The target was the sulfur relay protein TusB/DsrH from Halieaceae.

Target sequence: MLLHTLNAGSSTDSFRDCLRSSQSGDAIVLLGDGVYCALANSAARQALDDCPARLLALASDVFAAGIADRVGDVALIDMDAFVALSEFYPRQLAWY

Starting nanobody, numbered sequentially along the chain: EVQLVESGGGLVQAGGSLRLSCVASGITLEDDIMAWYRQPPGNERDWVATILRGGTSAADSVKGRFTVSRDNAKNTLYLQMNSLEPEDTATYYCWDIDDNIWGQGTLVTVSS

Backbone model:
């Protein structure tokens, strides 16, 4: 079980490699520039929704990007909840 | 087969309190990531709060006023809403993120 953090836009190799590496039981947390991948009705969002990993986004970064009303039904967590989530994953991969 | 049913909504005066409940059947909520969302009249759904094993988070607009919790023995998610303001008026939904199940919603109306 891996926790993926994705801090890269959908046109990057990091985005593609993150999705290709993900497996059932993994989680992907979007943060930084990665939050734009959650935009509703985007090709990036559809690829993430088709991915076997659960999808979350860091609330502070979504709000800072000004897209909170455009990401649809994506699970949002704050930093404290993100730290708590990370404690249940034995390994973490950072994609940037 | 899996249902989430919200209750506890209603009409309340500004400054008042309500506790919303979300009862699950067909699954155990114990370790699931769960959230509350709200939809103000004529607007998009807004994130309110998230609960996961080991922690909770809440939107800045409700921090300090709203508390999400769960009672595993009752298989129930709660939202305690204090110091309610008219802008809190919305239909409130619970969402089980792990199973991708939404409840039907419960209406909260806060009058001035």

All structures and outcomes here were computed rather than measured, so experiments might show different effects on binding.

With p.Ser57Thr/p.Trp95Tyr, predicted affinity for the target decreased relative to the starting design. The binder's Ser57, in CDR2, had lain against target Ile77 and Asp78 and hydrogen-bonded to the Asp78 backbone, while Trp95, in CDR3, had covered target Asp73, Val74 and Ala75. The mutant could not be placed reliably. Either the added methyl group or the smaller ring might have disturbed the fit, and the starting design remained the incumbent.

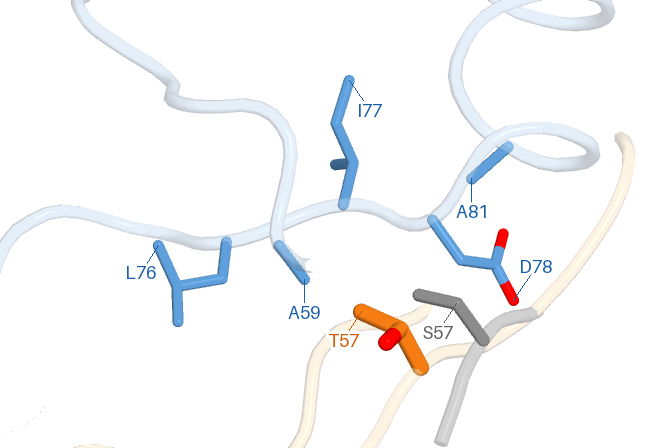
The p.Ser57Thr site near target Ile77 and Asp78, with the old side chain gray, the new one orange and target residues blue. In every panel, a dashed line is a polar contact in that particular model; the text follows the consensus of the predictions, so the two can differ.

Under p.Asp98Arg, modelled binding was worse. Asp98, in the binder's CDR3, had formed a salt bridge with target Arg54, and the mutant had no trustworthy pose. Reversing the charge probably turned that attraction into repulsion, and Asp98 stayed.

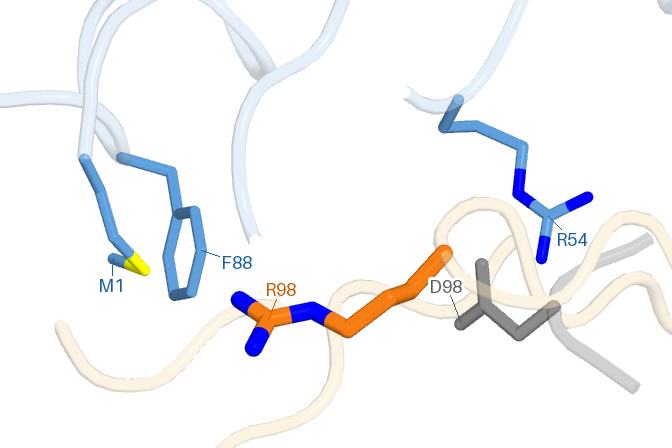
The p.Asp98Arg site with target Met1, Arg54 and Phe88.

Set against the incumbent, p.Asn100Lys was a predicted improvement. Asn100, in the binder's CDR3, had no consistent partner, whereas lysine just reached target Asp49. Elsewhere, binder Leu52 gained contact with target Leu85, and binder Trp95 traded its packing on Val74 and Ala75 for a hydrogen bond to the Asp73 backbone. Opposite charges may have helped, although so light a touch hardly explained the gain alone. This mutant became the incumbent.

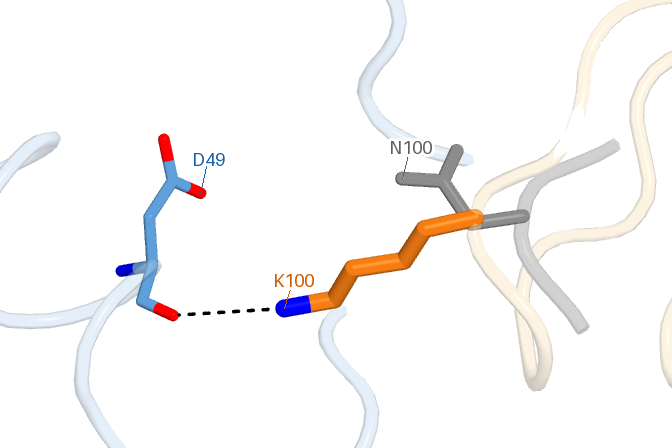
The p.Asn100Lys site with target Asp49.

The p.Arg53Tyr mutation was predicted to compromise affinity. At this CDR2 position, arginine and tyrosine both rested on target Phe88, but the binder's framework Trp47 lost contact with target Phe63. The ring found no new partner and may have shifted the binder's seating, so Arg53 was kept.

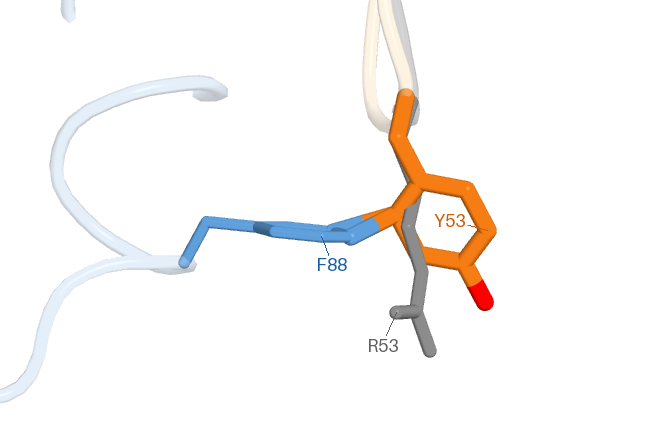
The p.Arg53Tyr site with target Phe88.

The modelled grip of p.Leu52Gly/p.Gly55Asn was far looser than the incumbent's. In the binder's CDR2, Leu52 had packed against target Ala84 and Leu85, both helical residues, and Gly55 had grazed Ala84. No dependable pose emerged. Removing a hydrophobic side chain and crowding a glycine site were both plausible causes, which this discarded pair could not separate.

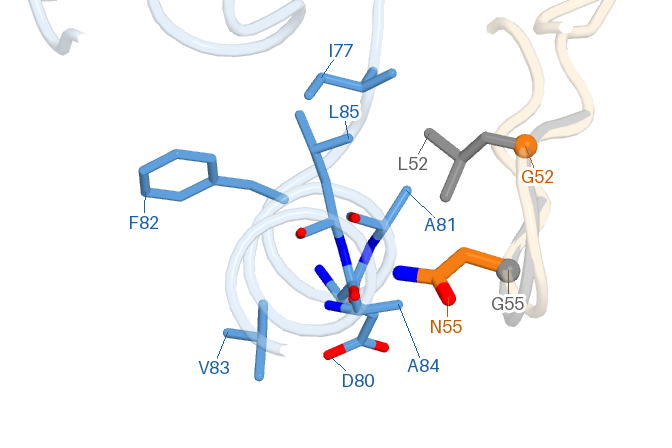
The p.Leu52Gly/p.Gly55Asn mutant laid onto the earlier design's pose, near target Ala81, Ala84 and Leu85.

For p.Ile33Met/p.Arg53Phe, the interface was computed to bind worse. Methionine, in the binder's CDR1, kept the contacts of Ile33 with target Arg54 and Leu56, and Phe53 extended from target Phe88 to Leu85 and Tyr89. However, binder Tyr37 came off target Asp73, and Trp47 came off Phe63. Wider local packing seemed not to repay those framework losses, and neither mutation was retained.

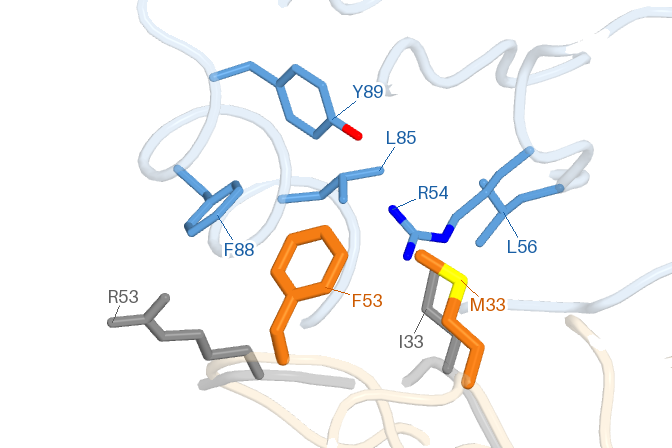
The p.Ile33Met/p.Arg53Phe sites with target Arg54, Leu56, Leu85, Phe88 and Tyr89.

With p.Leu52Ala, predicted affinity fell sharply. Where the binder's leucine had reached target Ala84 and Leu85, the alanine mutant gave no reliable placement. A lone methyl group was probably too little to fill this hydrophobic site, suggesting that the earlier glycine could also have done harm by itself. The incumbent stood.

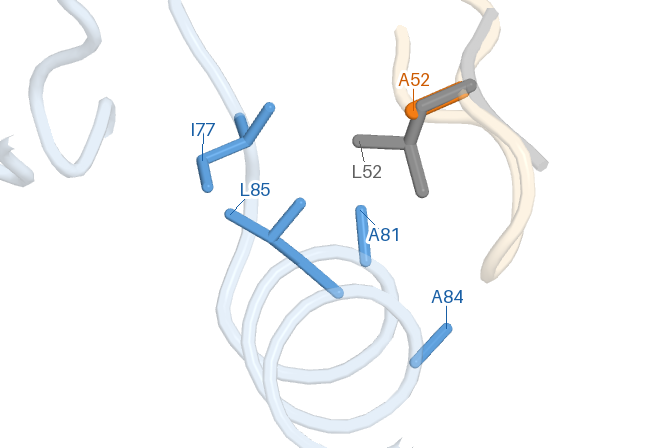
The p.Leu52Ala mutant laid onto the earlier design's pose, near target Ala84 and Leu85.

Under p.Leu52Phe, predicted binding was worse. The ring kept target Ala84 and Leu85 and added Ala81, but binder Ser57 lost its packing on target Ile77, and Trp47 lost Phe63. Phenylalanine may have been bulky enough to lever other parts of the binder away, and it was not kept.

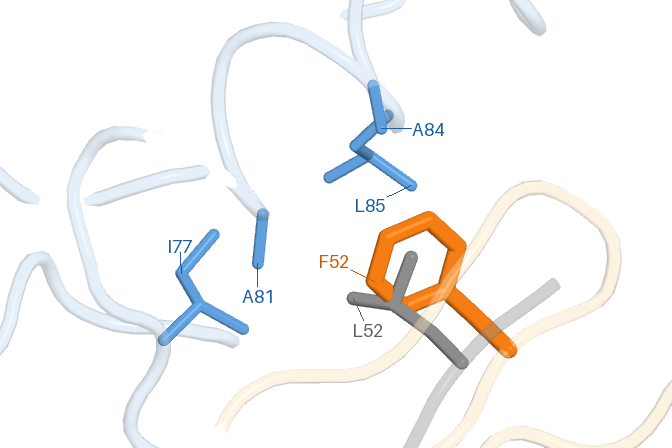
The p.Leu52Phe site with target Ile77, Ala81, Ala84 and Leu85.

Taken alone, p.Ile33Met was a large predicted regression from the incumbent. The binder's Ile33 had sat on target Arg54 and Leu56, and with methionine no convincing pose was found. A flexible, unbranched chain may have supported this strand contact less well. The same mutation had cost less alongside Phe53, whose wider packing perhaps compensated in part. Ile33 stayed.

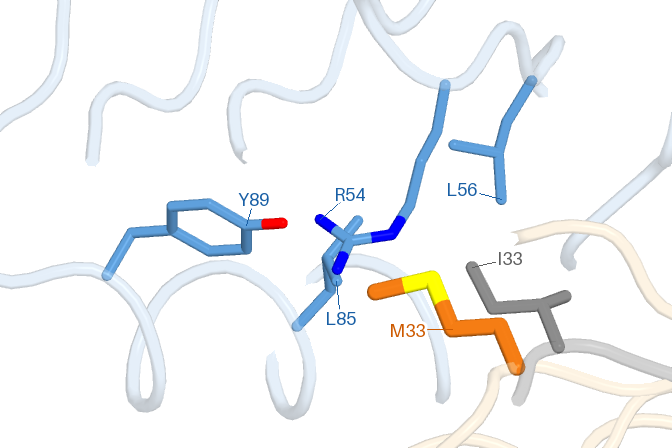
The p.Ile33Met site with target Arg54, Leu56, Leu85 and Tyr89.

The p.Leu52Val mutation greatly boosted predicted affinity. The binder's valine kept target Leu85 and packed against Ala81 in place of Ala84. That exchange alone did not explain so large a gain, but the series suggested a size optimum: glycine and alanine offered too little, phenylalanine too much, and compact, branched valine fitted the helix more neatly than leucine. This mutant, still carrying Lys100, became the incumbent.

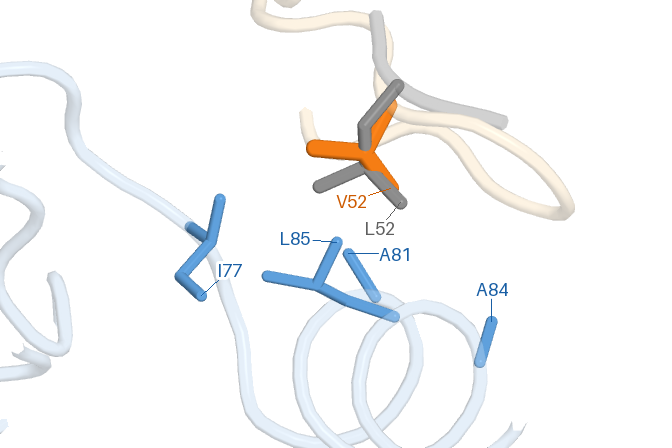
The p.Leu52Val site with target Ile77, Ala81, Ala84 and Leu85.

The computed grip of p.Gly55Lys was much looser than before. The binder's Gly55 had skimmed target Ala81 and Ala84, and lysine pressed on Ala84. Binder Tyr37 gained hydrogen bonds to the backbone of target Asp73 and Ala75, and Asp98 packed on target Arg54, but Trp47 lost Phe63 and Trp95 lost both its packing and its hydrogen bond at Asp73. A side chain here apparently displaced the binder, as asparagine might have done earlier, so Gly55 remained.

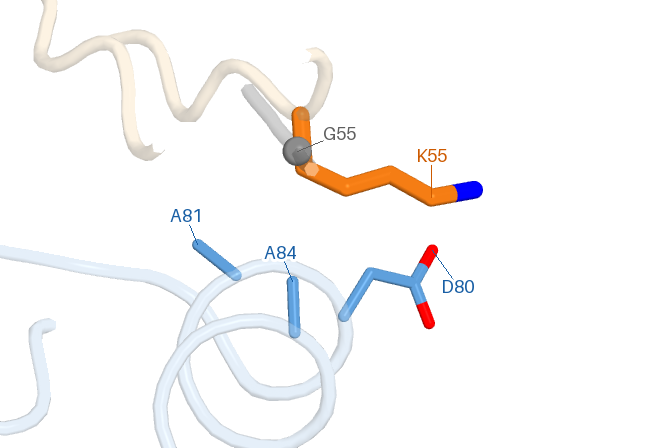
The p.Gly55Lys site with target Asp80, Ala81 and Ala84.

For p.Arg53Tyr, now on the Val52 background, the interface was again predicted to bind worse. Tyrosine met target Phe88 just as the binder's arginine had, and no other contact changed. The contacts therefore did not explain the decline, and the earlier loss at target Phe63 was unlikely to be the whole story. Arg53 stayed.

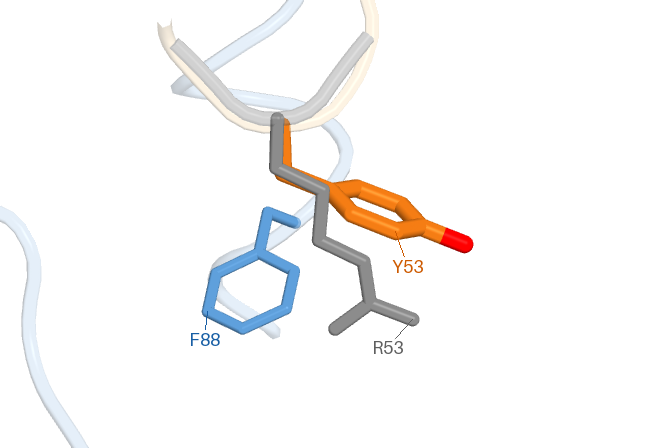
The p.Arg53Tyr site on the Val52 background, with target Phe88.

With p.Gly54Phe, expected affinity dropped steeply. Gly54, in the binder's CDR2, had lightly touched target Ala84 and Phe88. The ring only brushed Ala84, while binder Asp98 gained packing on target Arg54. The loop may have needed backbone angles that glycine adopts easily, though the contacts could not establish this. The incumbent was unchanged.

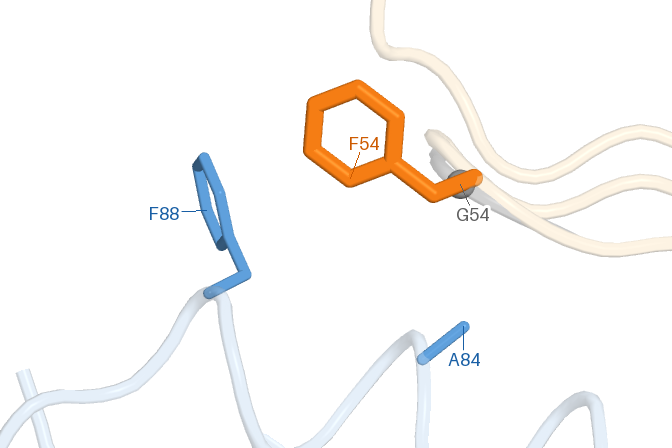
The p.Gly54Phe site with target Ala84 and Phe88.

Under p.Ile33Ser, modelled binding was far worse, and the mutation was dropped. The binder's isoleucine had packed against target Arg54 and Leu56, whereas the serine mutant could not be positioned with confidence. Together with the methionine results, this suggested that the site favored a branched hydrophobic side chain, which small, polar serine could not replace.

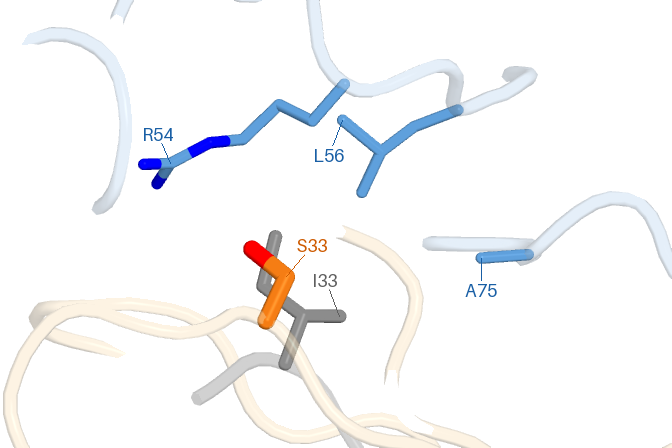
The p.Ile33Ser site with target Arg54, Leu56 and Ala75.

Set against the incumbent, p.Leu29Ile/p.Glu30Lys made essentially no predicted difference. Neither of these binder CDR1 positions held a lasting contact before or after, which probably explained why even a charge reversal was tolerated. Binder Trp95 lost its hydrogen bond to the target Asp73 backbone without evident cost. The pair was not adopted.

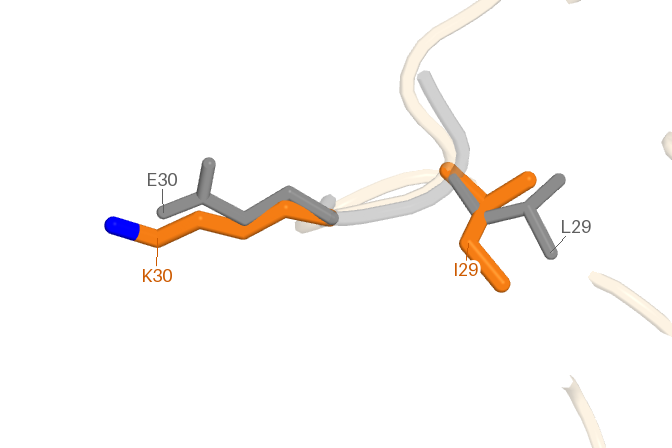
The p.Leu29Ile/p.Glu30Lys sites, with no target residue close enough to be drawn.

The p.Ala58Tyr/p.Ile97Leu mutations boosted predicted affinity. In the binder's CDR2, Tyr58 only grazed target Asp78, as alanine had. In CDR3, Ile97 had rested on target Ala75, and leucine lay against Arg54 instead. Binder Trp95 regained Ala75 while losing its hydrogen bond to the Asp73 backbone. Better packing along the target's strands was a plausible reason, but neither mutation was tested alone. Both were carried forward.

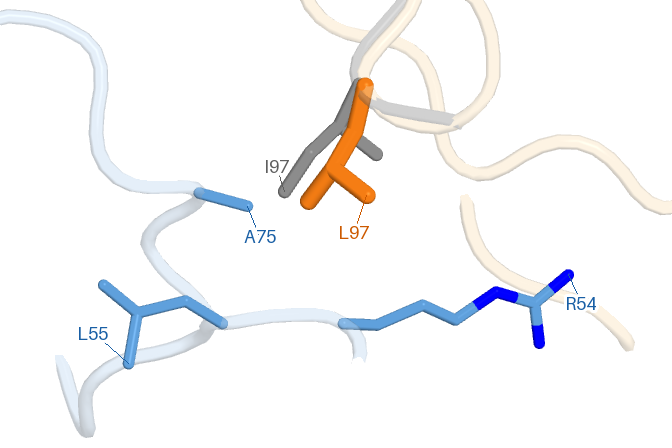
The p.Ile97Leu site with target Arg54, Leu55 and Ala75.

That mutant, p.Leu52Val/p.Ala58Tyr/p.Ile97Leu/p.Asn100Lys relative to the start, was the best overall. It had a confidently modelled interface and was predicted to bind far better than the starting nanobody.

Final sequence: EVQLVESGGGLVQAGGSLRLSCVASGITLEDDIMAWYRQPPGNERDWVATIVRGGTSYADSVKGRFTVSRDNAKNTLYLQMNSLEPEDTATYYCWDLDDKIWGQGTLVTVSS

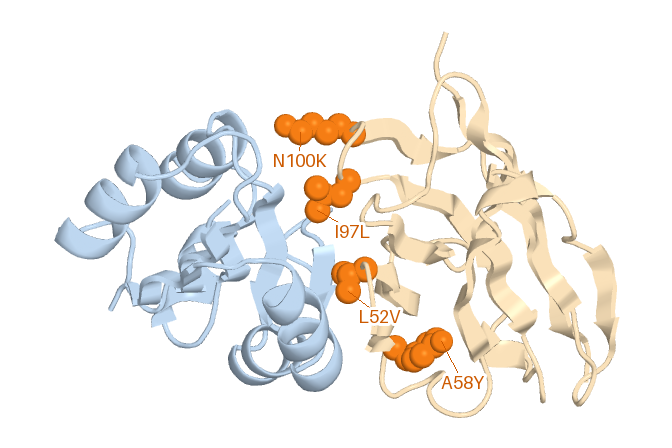
The whole final complex, with the target pale blue, the binder pale orange and side chains that differ from the start shown as orange spheres.

Overall, the predictions favored a compact, branched hydrophobic residue at binder position 52, with valine best against target Leu85. Nearby they favored Arg53 on target Phe88 and glycines at binder positions 54 and 55. Around target Arg54, they favored Ile33, which also reached Leu56, and the negative charge of Asp98. Lys100 helped, and Leu97 and Tyr58 were supported only as a pair.

The rest of the modelled interface followed the target from Asp73 to Asp78. Binder Tyr37, Thr50 and Ser57 hydrogen-bonded to the backbone of Val74, Leu76 and Asp78 respectively, while Trp95 and Trp102 covered Asp73. Binder Trp47 lay on target Ala59, Phe63 and Leu76, and its Phe63 contact vanished in several poorer mutants. None of these binder positions was varied alone, so their ideal side chains remained uncertain.

On the binder, the predictions disfavored tiny or aromatic residues at 52, tyrosine at 53, bulky replacements for Gly54 or Gly55, methionine or serine at 33, and a positive charge at 98 facing the target's Arg54.